# Designing a minibinder for an iron-molybdenum cofactor-binding protein

The target is the iron-molybdenum cofactor-binding protein from a Candidatus Bathyarchaeota archaeon.

Target sequence: MRIAIPTEGKRKLSNKVADTFSRTSKFTIVTIKDSKIDSVELISNPGETPERGAGPLAARALKENNVDLVLTGEMGPGAKNILDALNIEIKLVEQGKSVKEVVSPYIESG

Starting binder sequence: NNEEELEESLFEEFSESREIFEELFEKILREKLKELRGKSPEEALEEIRKFLRKQRETFMEYMLEVMKERGASEEIMIRVLRRMFPDLFQ

Modelled complex:
């Protein structure tokens, strides 16, 4: 299972969930296998800078990266509809929590 | 005026967004076509028609959500929809 979290920083698990989805600078991609973190990647969000079309660009980037689930603090208008059509699940989480905190439900607890 | 400026801004945004959207769904359609290789021509055509209908509905819903957030009146929404989908308003 591949989980995307909108983030602003260059760190990985310690990055914080960003305030925005479609115009975040990066997505942190956490791959879960057998209820354990298999990998953590950063990708740049092509929706960050263009004047128009941020939502479709962000959604395309997530689909191209085989994302199954988005954990985000907010979801802008229309972006939800696009992600639903792409079969990408969305769950709202508290902004400002770390990536590690918000993915913890999907891994074996210590 | 402000209404005319909003209409033009929305039309330009959706024209650009449509291109991105169509590219995204074209990739999904290509993957779908691989699944359809084992089906009869009639079954394959019905699946393609369903896919294209869903694509159009998804983009229309996206447009409506954006226009609502921008405070567009119903009149402006209809005008933008008419320009984006002229065949629906013949």
């Amino acid at each position: 299972m591949r989980i995307a979290i909108p983030t602003e920083g260059k760190r990985k698990l310690s990055n914080k969930v960003a305030d925005t989805f479609s115009r975040t600078s990066k997505f942190t991609i956490v791959t879960i296998k057998d209820s354990k973190i298999d990998s953590v990647e950063l990708i740049s969000n092509p929706g960050e800078t263009p004047e128009r079309g941020a939502g479709p660009l962000a959604a395309r980037a997530l689909k191209e990266n085989n994302v199954d689930l988005v954990l985000t603090g907010e979801m802008g208008p229309g972006a939800k509809n696009i992600l639903d059509a792409l079969n990408i699940e969305i769950k709202l989480v508290e902004q400002g929590k770390s990536v590690k905190e918000v993915v913890s439900p999907y891994i074996e607890s210590g | 005026n402000n209404e005319e400026e909003l209409e033009e801004s929305l039309f330009e945004e959706f024209s650009e967004s449509r291109e991105i959207f169509e590219e995204l769904f074209e990739k999904i359609l290509r993957e779908k076509l691989k699944e359809l290789r084992g089906k009869s021509p009639e079954e394959a055509l019905e699946e393609i028609r369903k896919f294209l209908r869903k694509q159009r509905e998804t983009f229309m819903e996206y447009m409506l959500e954006v226009m609502k957030e921008r405070g567009a009146s119903e009149e402006i929404m209809i005008r933008v929809l008419r320009r984006m989908f002229p065949d629906l308003f013949q």

All structures here are computed, as is every verdict on whether a change strengthens, weakens or preserves binding; nothing is measured.

## Around target R52, P56 and R60

In the binder's first helix, I20 rests on target P56 and L57, and E23 forms a salt bridge with target R60. Is I20L+E23L predicted to improve or worsen binding?

It worsens it, and the starting design remains the parent for the next round. The variant cannot be placed reliably on the target. Leucine cannot pair with arginine as glutamate does, and the different branching at position 20 may also fit less well.

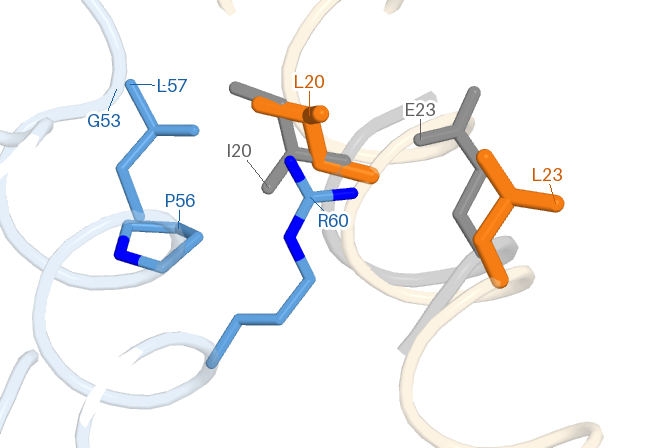
I20L+E23L beside target P56, L57 and R60, with old side chains in gray, new ones in orange and target residues in blue. Each close-up shows one of several predicted models, with close polar atoms joined by dashes; some don't hold up in repeat predictions, and the text doesn't count them.

Next to those same residues, binder L24 lies against target R60, K63 and L86. Does I20V+E23D+L24M show higher predicted affinity than the parent?

Yes, and it becomes the parent. V20 touches target P56, L57 and R60, while M24 meets A59, R60 and L86. D23 keeps the salt bridge, though it sits near the like charge of target E64. Compact valine and flexible methionine may fit this surface better together.

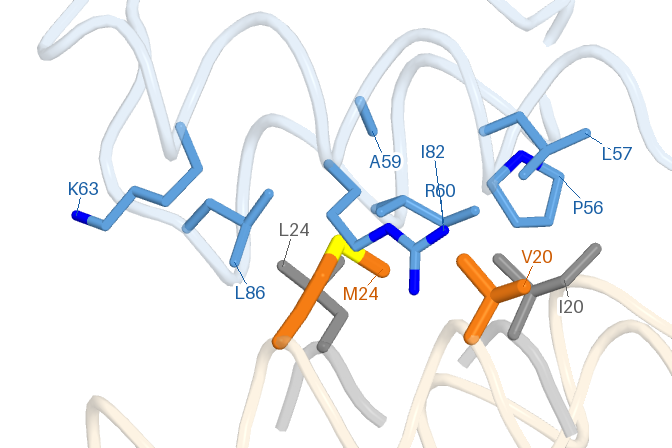
L24M and I20V among target P56, L57, A59, R60 and L86.

Binder S9 hydrogen-bonds to target R52, E13 touches R52 and hydrogen-bonds to the target's G53 backbone, and E65, in the second helix, lies on target P77 and G78. What does S9Y+E13R+E65W do to predicted affinity?

It reduces it sharply, so the parent stays. No dependable binding geometry emerges. An arginine facing target R52 could be repelled, and tyrosine may be too bulky to replace serine there.

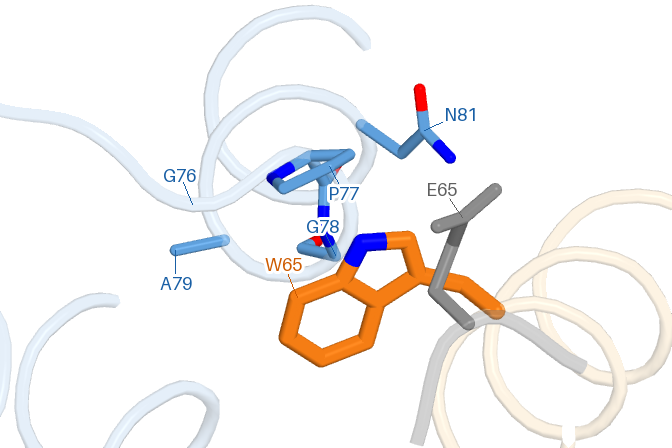
E65W near target P77, G78 and N81, with the variant laid onto the earlier design's pose.

Binder V20 sits on target P56, L57 and R60, F21 touches target I82, and K27 pairs with target E64. Should we expect V20A+F21R+K27R to help or hurt binding?

It hurts badly and is dropped. The model finds no convincing docked position. K27R conserves charge, so the likelier trouble is shrinking one nonpolar contact while putting a charge into its neighbor.

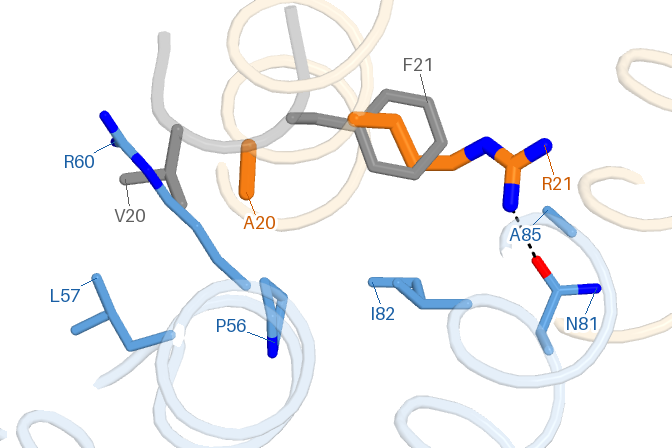
F21R and V20A near target P56, L57, R60 and I82.

## Across the target's two helices

Binder K27 still bridges to target E64, and E65 still rests on target P77 and G78. Is K27L+E65M predicted to bind more tightly than the parent?

Yes, and both changes carry forward. L27 lies along target K63 and E64, and M65 touches target P77 and N81. Binder F21 now reaches target P56, and D23 loses its unfavorable proximity to E64, although F25 leaves target L86. Nonpolar packing seems to repay the lost salt bridge.

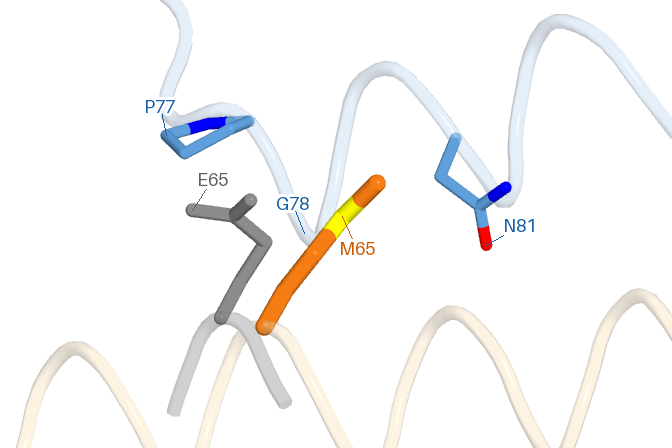
E65M beside target P77, G78 and N81.

Binder M24 now spans target P56, A59, R60, I82 and L86, with V20 alongside on P56, L57 and R60. How does V20A+M24N affect computed affinity?

It falls steeply, and the parent is kept. The variant has no well-defined place on the target. Alanine covers less surface, and asparagine brings a polar amide to a largely nonpolar patch, probably hollowing out the interface.

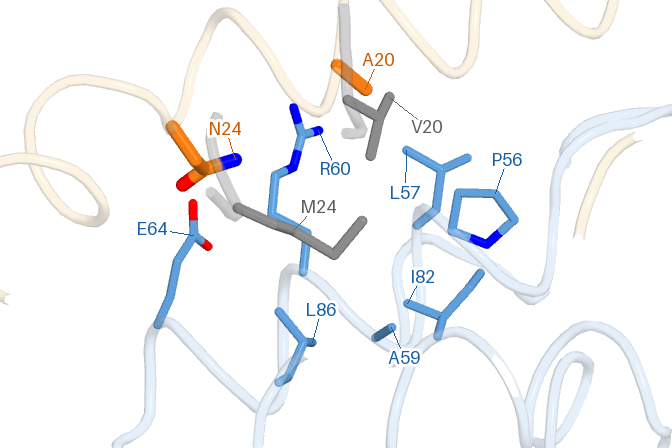
M24N and V20A near target P56, A59, R60 and L86, with the variant laid onto the earlier design's pose.

Binder E16 and E31 form salt bridges with target R52 and K63, respectively, while F25 grazes target A85. Is modelled binding better or worse with E16D+F25I+E31I?

Much worse, and the changes are discarded. The docking is too uncertain to read contacts from. Isoleucine cannot keep the bridge to K63, and aspartate may fall short of R52, but F25I could also contribute.

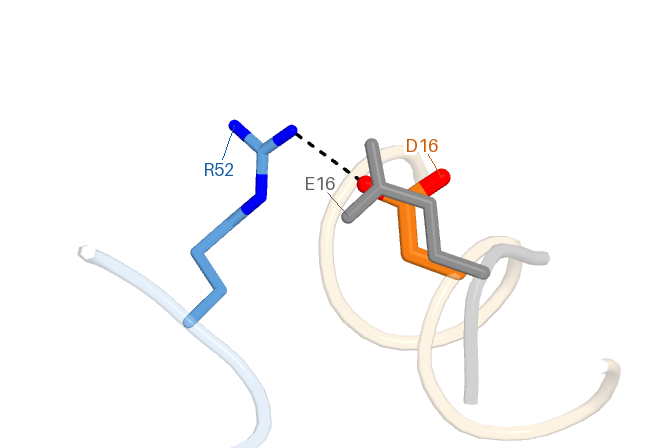
E16D beside target R52.

Binder S9 brushes target R52, D23 packs and pairs with target R60, and Y62 lies on target P56 and I82. Does S9T+D23Q+Y62L enhance predicted affinity?

No, it greatly diminishes it, and the parent stands. No trustworthy complex forms in the model. One plausible cause is that leucine cannot reproduce the broad face of tyrosine against proline, though the other changes are not ruled out.

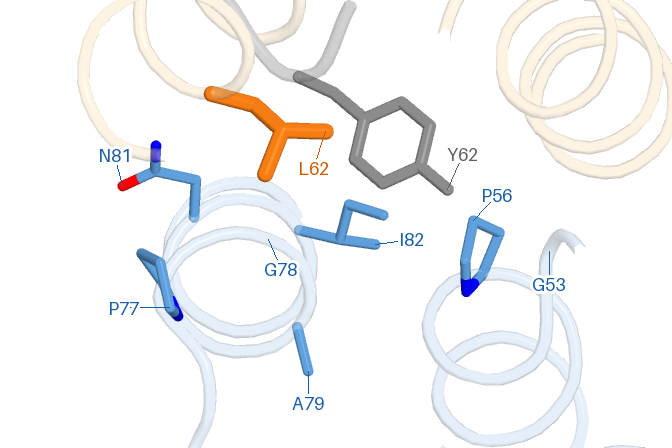
Y62L near target P56, G78 and I82.

Binder E16 pairs with target R52, F25 just reaches target A85, and E61 hydrogen-bonds to target N81. What is E16R+F25I+E61A expected to do to affinity?

It lowers it substantially and is set aside, again without a reliable placement. R16 would turn attraction to R52 into repulsion, and alanine offers N81 no side-chain hydrogen bond. F25I has now appeared in two poor variants, but never alone.

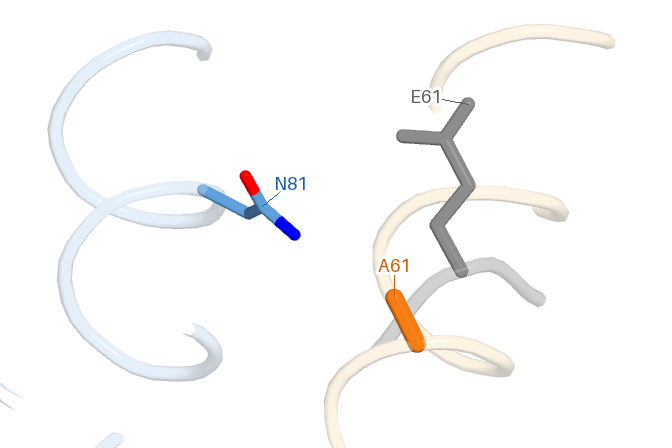
E61A beside target N81.

## The rim and the surfaces beyond

Binder E13 touches target R52 and bonds to the G53 backbone, E61 bonds to target N81, and D87, in a loop, has no lasting target contact. Does E13Q+E61N+D87E improve or worsen predicted binding?

It improves it, giving a new parent. Q13 stays against R52 without the backbone bond, N61 only skims N81, and E87 makes no stable contact. Binder Y62 also loses target I82. These contacts do not explain the gain.

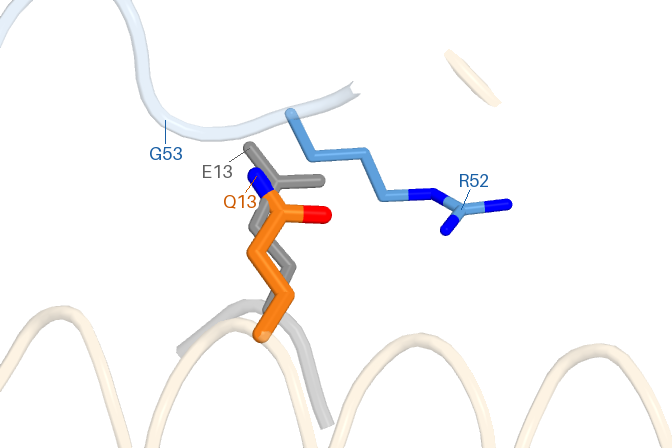
E13Q beside target R52 and G53.

Binder Q13 rests on target R52, S17 grazes target P56, and Q55 has no persistent partner on the target. Is computed affinity higher for Q13E+S17L+Q55M than for the parent?

Yes, and all three are retained. The restored E13 lies on R52, and L17 covers target G53 and P56, while M55 makes no regular contact. Binder I28 gains target K63 and Y62 regains I82, but K54 loosens from target A85. Leucine may fill space left open by glycine's lack of a side chain.

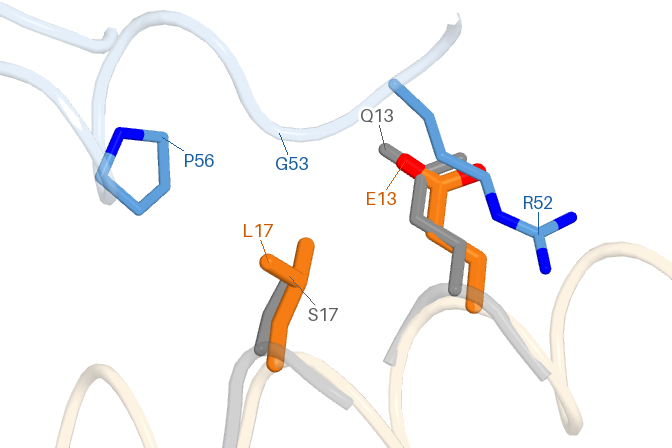
Q13E and S17L near target R52, G53 and P56.

In this parent, binder E13 touches target R52, E16 no longer holds a stable contact, and K54 only brushes target A85. What happens to predicted affinity with E13M+E16D+K54M?

It drops, so the parent is unchanged. M13 still lies on R52, D16 finds no partner, and M54 settles against A85. That added packing evidently does not compensate, perhaps because R52 prefers a polar neighbor at position 13.

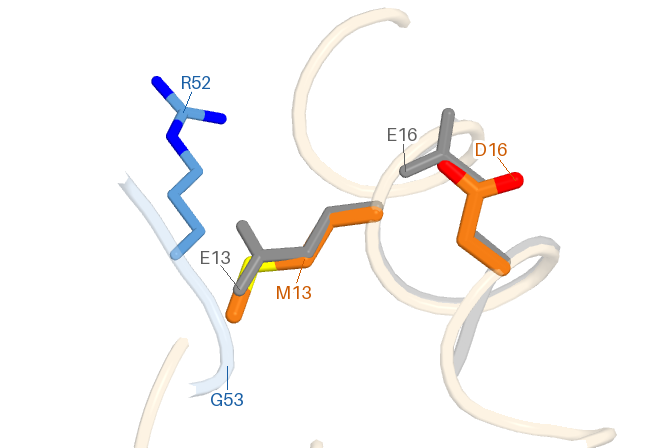
E13M and E16D near target R52 and G53.

## From target P77 to L86

Binder Y62 rests on target P56 and I82, and M65 on target P77 and G78. Is Y62I+M65F expected to strengthen or weaken binding?

It weakens it severely and is not kept. The model cannot settle on a binding arrangement. As in the Y62L round, an aliphatic side chain replaces the ring, suggesting that tyrosine matters here, although neither round isolates it.

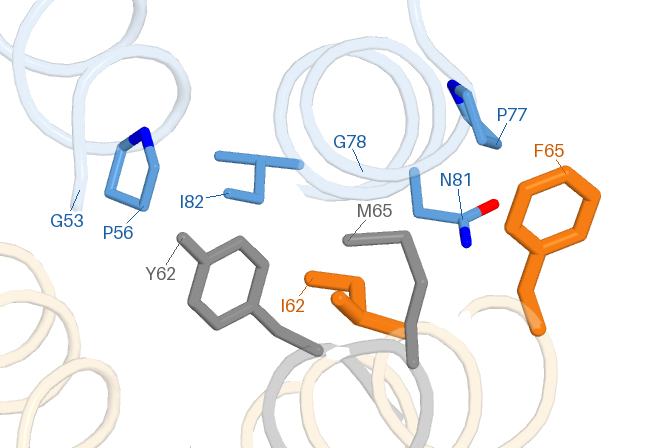
Y62I and M65F near target P56, P77, G78 and I82.

Neither S15 nor M63 of the binder is in regular contact with the target. Does S15T+M63N show enhanced affinity in the model?

No, it is comparable, and the parent stays. T15 and N63 likewise make no lasting contact, which probably explains the indifference.

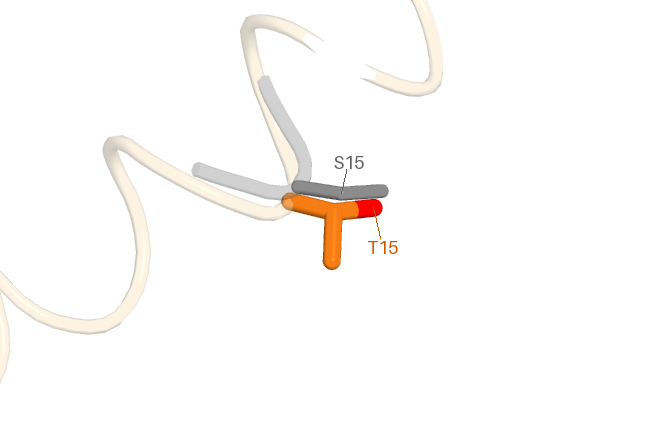
S15T, with no target residue close enough to be drawn.

Binder I28 lies against target K63 and L86, whereas K39 and E46 have no stable target contacts. What does I28A+K39R+E46R do to computed affinity?

It raises it, and this variant becomes the parent. A28 only skims K63 and L86, and neither arginine engages the target. However, binder M55 now meets target A85, and T58 meets I82. Less bulk at position 28 may let the second helix sit closer, though the charge changes could also matter.

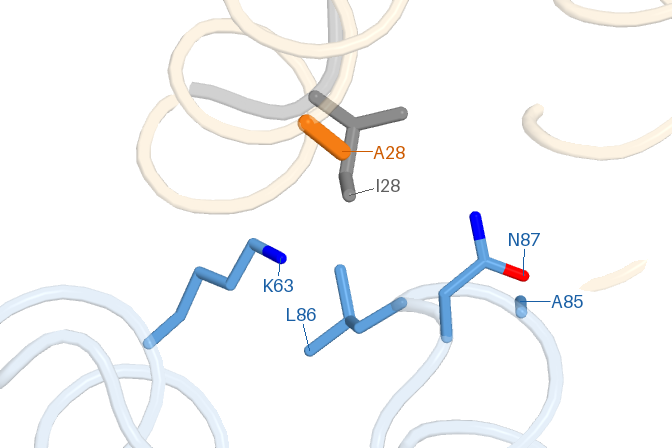
I28A near target K63, A85 and L86.

## Target R60 and the surrounding nonpolar surface

Binder D23 packs and pairs with target R60, M55 touches target A85, and M65 covers target P77 and G78. Would D23Q+M55V+M65W make predicted binding better or worse?

Neither; it looks neutral, and the parent is retained. Q23 hydrogen-bonds to R60, V55 loses A85, and W65 covers P77 and G78. Binder F25 picks up target A85 and L86, and Y62 gains G78, so gains may offset losses. Q23 and W65 are therefore tolerable here, despite appearing in earlier poor variants.

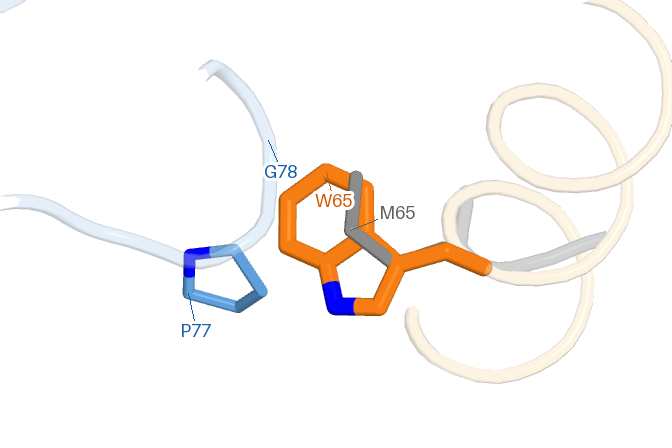
M65W beside target P77 and G78.

Binder F21 touches target P56 and I82, M24 spans P56, A59, R60, I82 and L86, and S15 has no target partner. Is S15T+F21W+M24L predicted to bind better than the parent?

No, far less well, and it is dropped. W21 loses P56, L24 loses P56 and I82, and T15 remains unengaged. Binder V20 also leaves target L57, and M55 leaves A85. Since S15T was part of a neutral round, disturbed packing at positions 21 and 24 is the likelier cause.

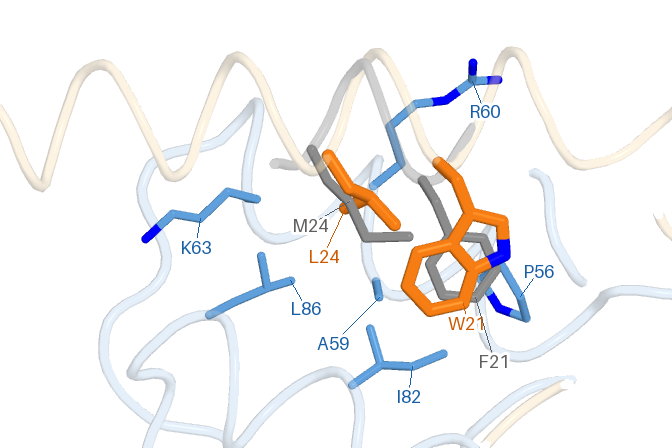
M24L and F21W among target P56, A59, R60, I82 and L86.

Binder L17 rests on target G53, D23 pairs with target R60, and M24 fills the patch between target P56 and L86. How does L17Y+D23Q+M24Y alter expected affinity?

It cuts it heavily, leaving the parent in place. The variant cannot be docked with any certainty. Q23 has been tolerated before, so suspicion falls on the tyrosines, whose rigid rings may crowd the interface.

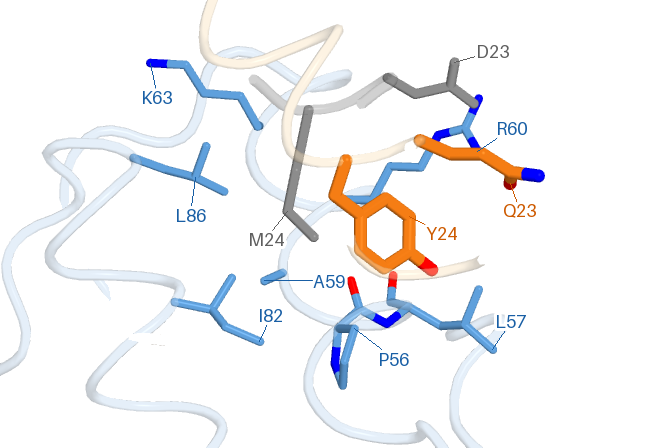
M24Y and D23Q near target P56, A59, R60 and L86.

## What this target wants from a binder

The best design is the one produced by I28A+K39R+E46R. It has a confidently modelled interface and is predicted to bind far better than the starting design.

Its sequence: NNEEELEESLFEEFSELREVFEDMFELALREKLKELRGRSPEEALREIRKFLRKMRETFMNYMLMVMKERGASEEIMIRVLRRMFPELFQ

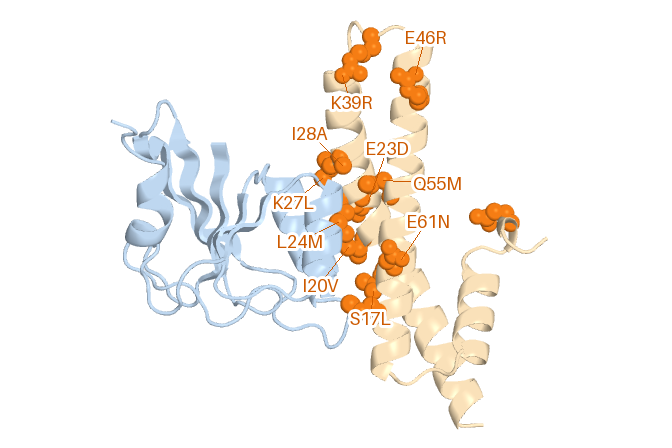
The whole final complex, with the target in pale blue, the binder in pale orange and side chains that differ from the start as orange spheres.

The predictions favor a nonpolar center, with binder V20, F21, M24 and Y62 gathered around target P56, and F21 and M24 also reaching I82. Shape seems to matter as much as hydrophobicity: compact valine at 20, phenylalanine at 21, flexible methionine at 24 and tyrosine at 62. Around them, L17 covers target G53, L27 lies along K63 and E64, and M55 and T58 meet A85. Methionine suits position 65, over target P77 and G78, with tryptophan also tolerated, and alanine suffices at 28.

At the rim, the predictions favor polar or acidic partners for the target's positive charges: binder S9 and E13 for R52, D23 for R60, and E31 for K63. Binder R70 remains near target R52, an unresolved like-charge pairing.

The predictions argue against arginine at binder positions 13, 16 or 21, alanine at 20, asparagine or tyrosine at 24, and aliphatic replacements for Y62. Because every round combines changes, these preferences are inferences from the variants as a whole.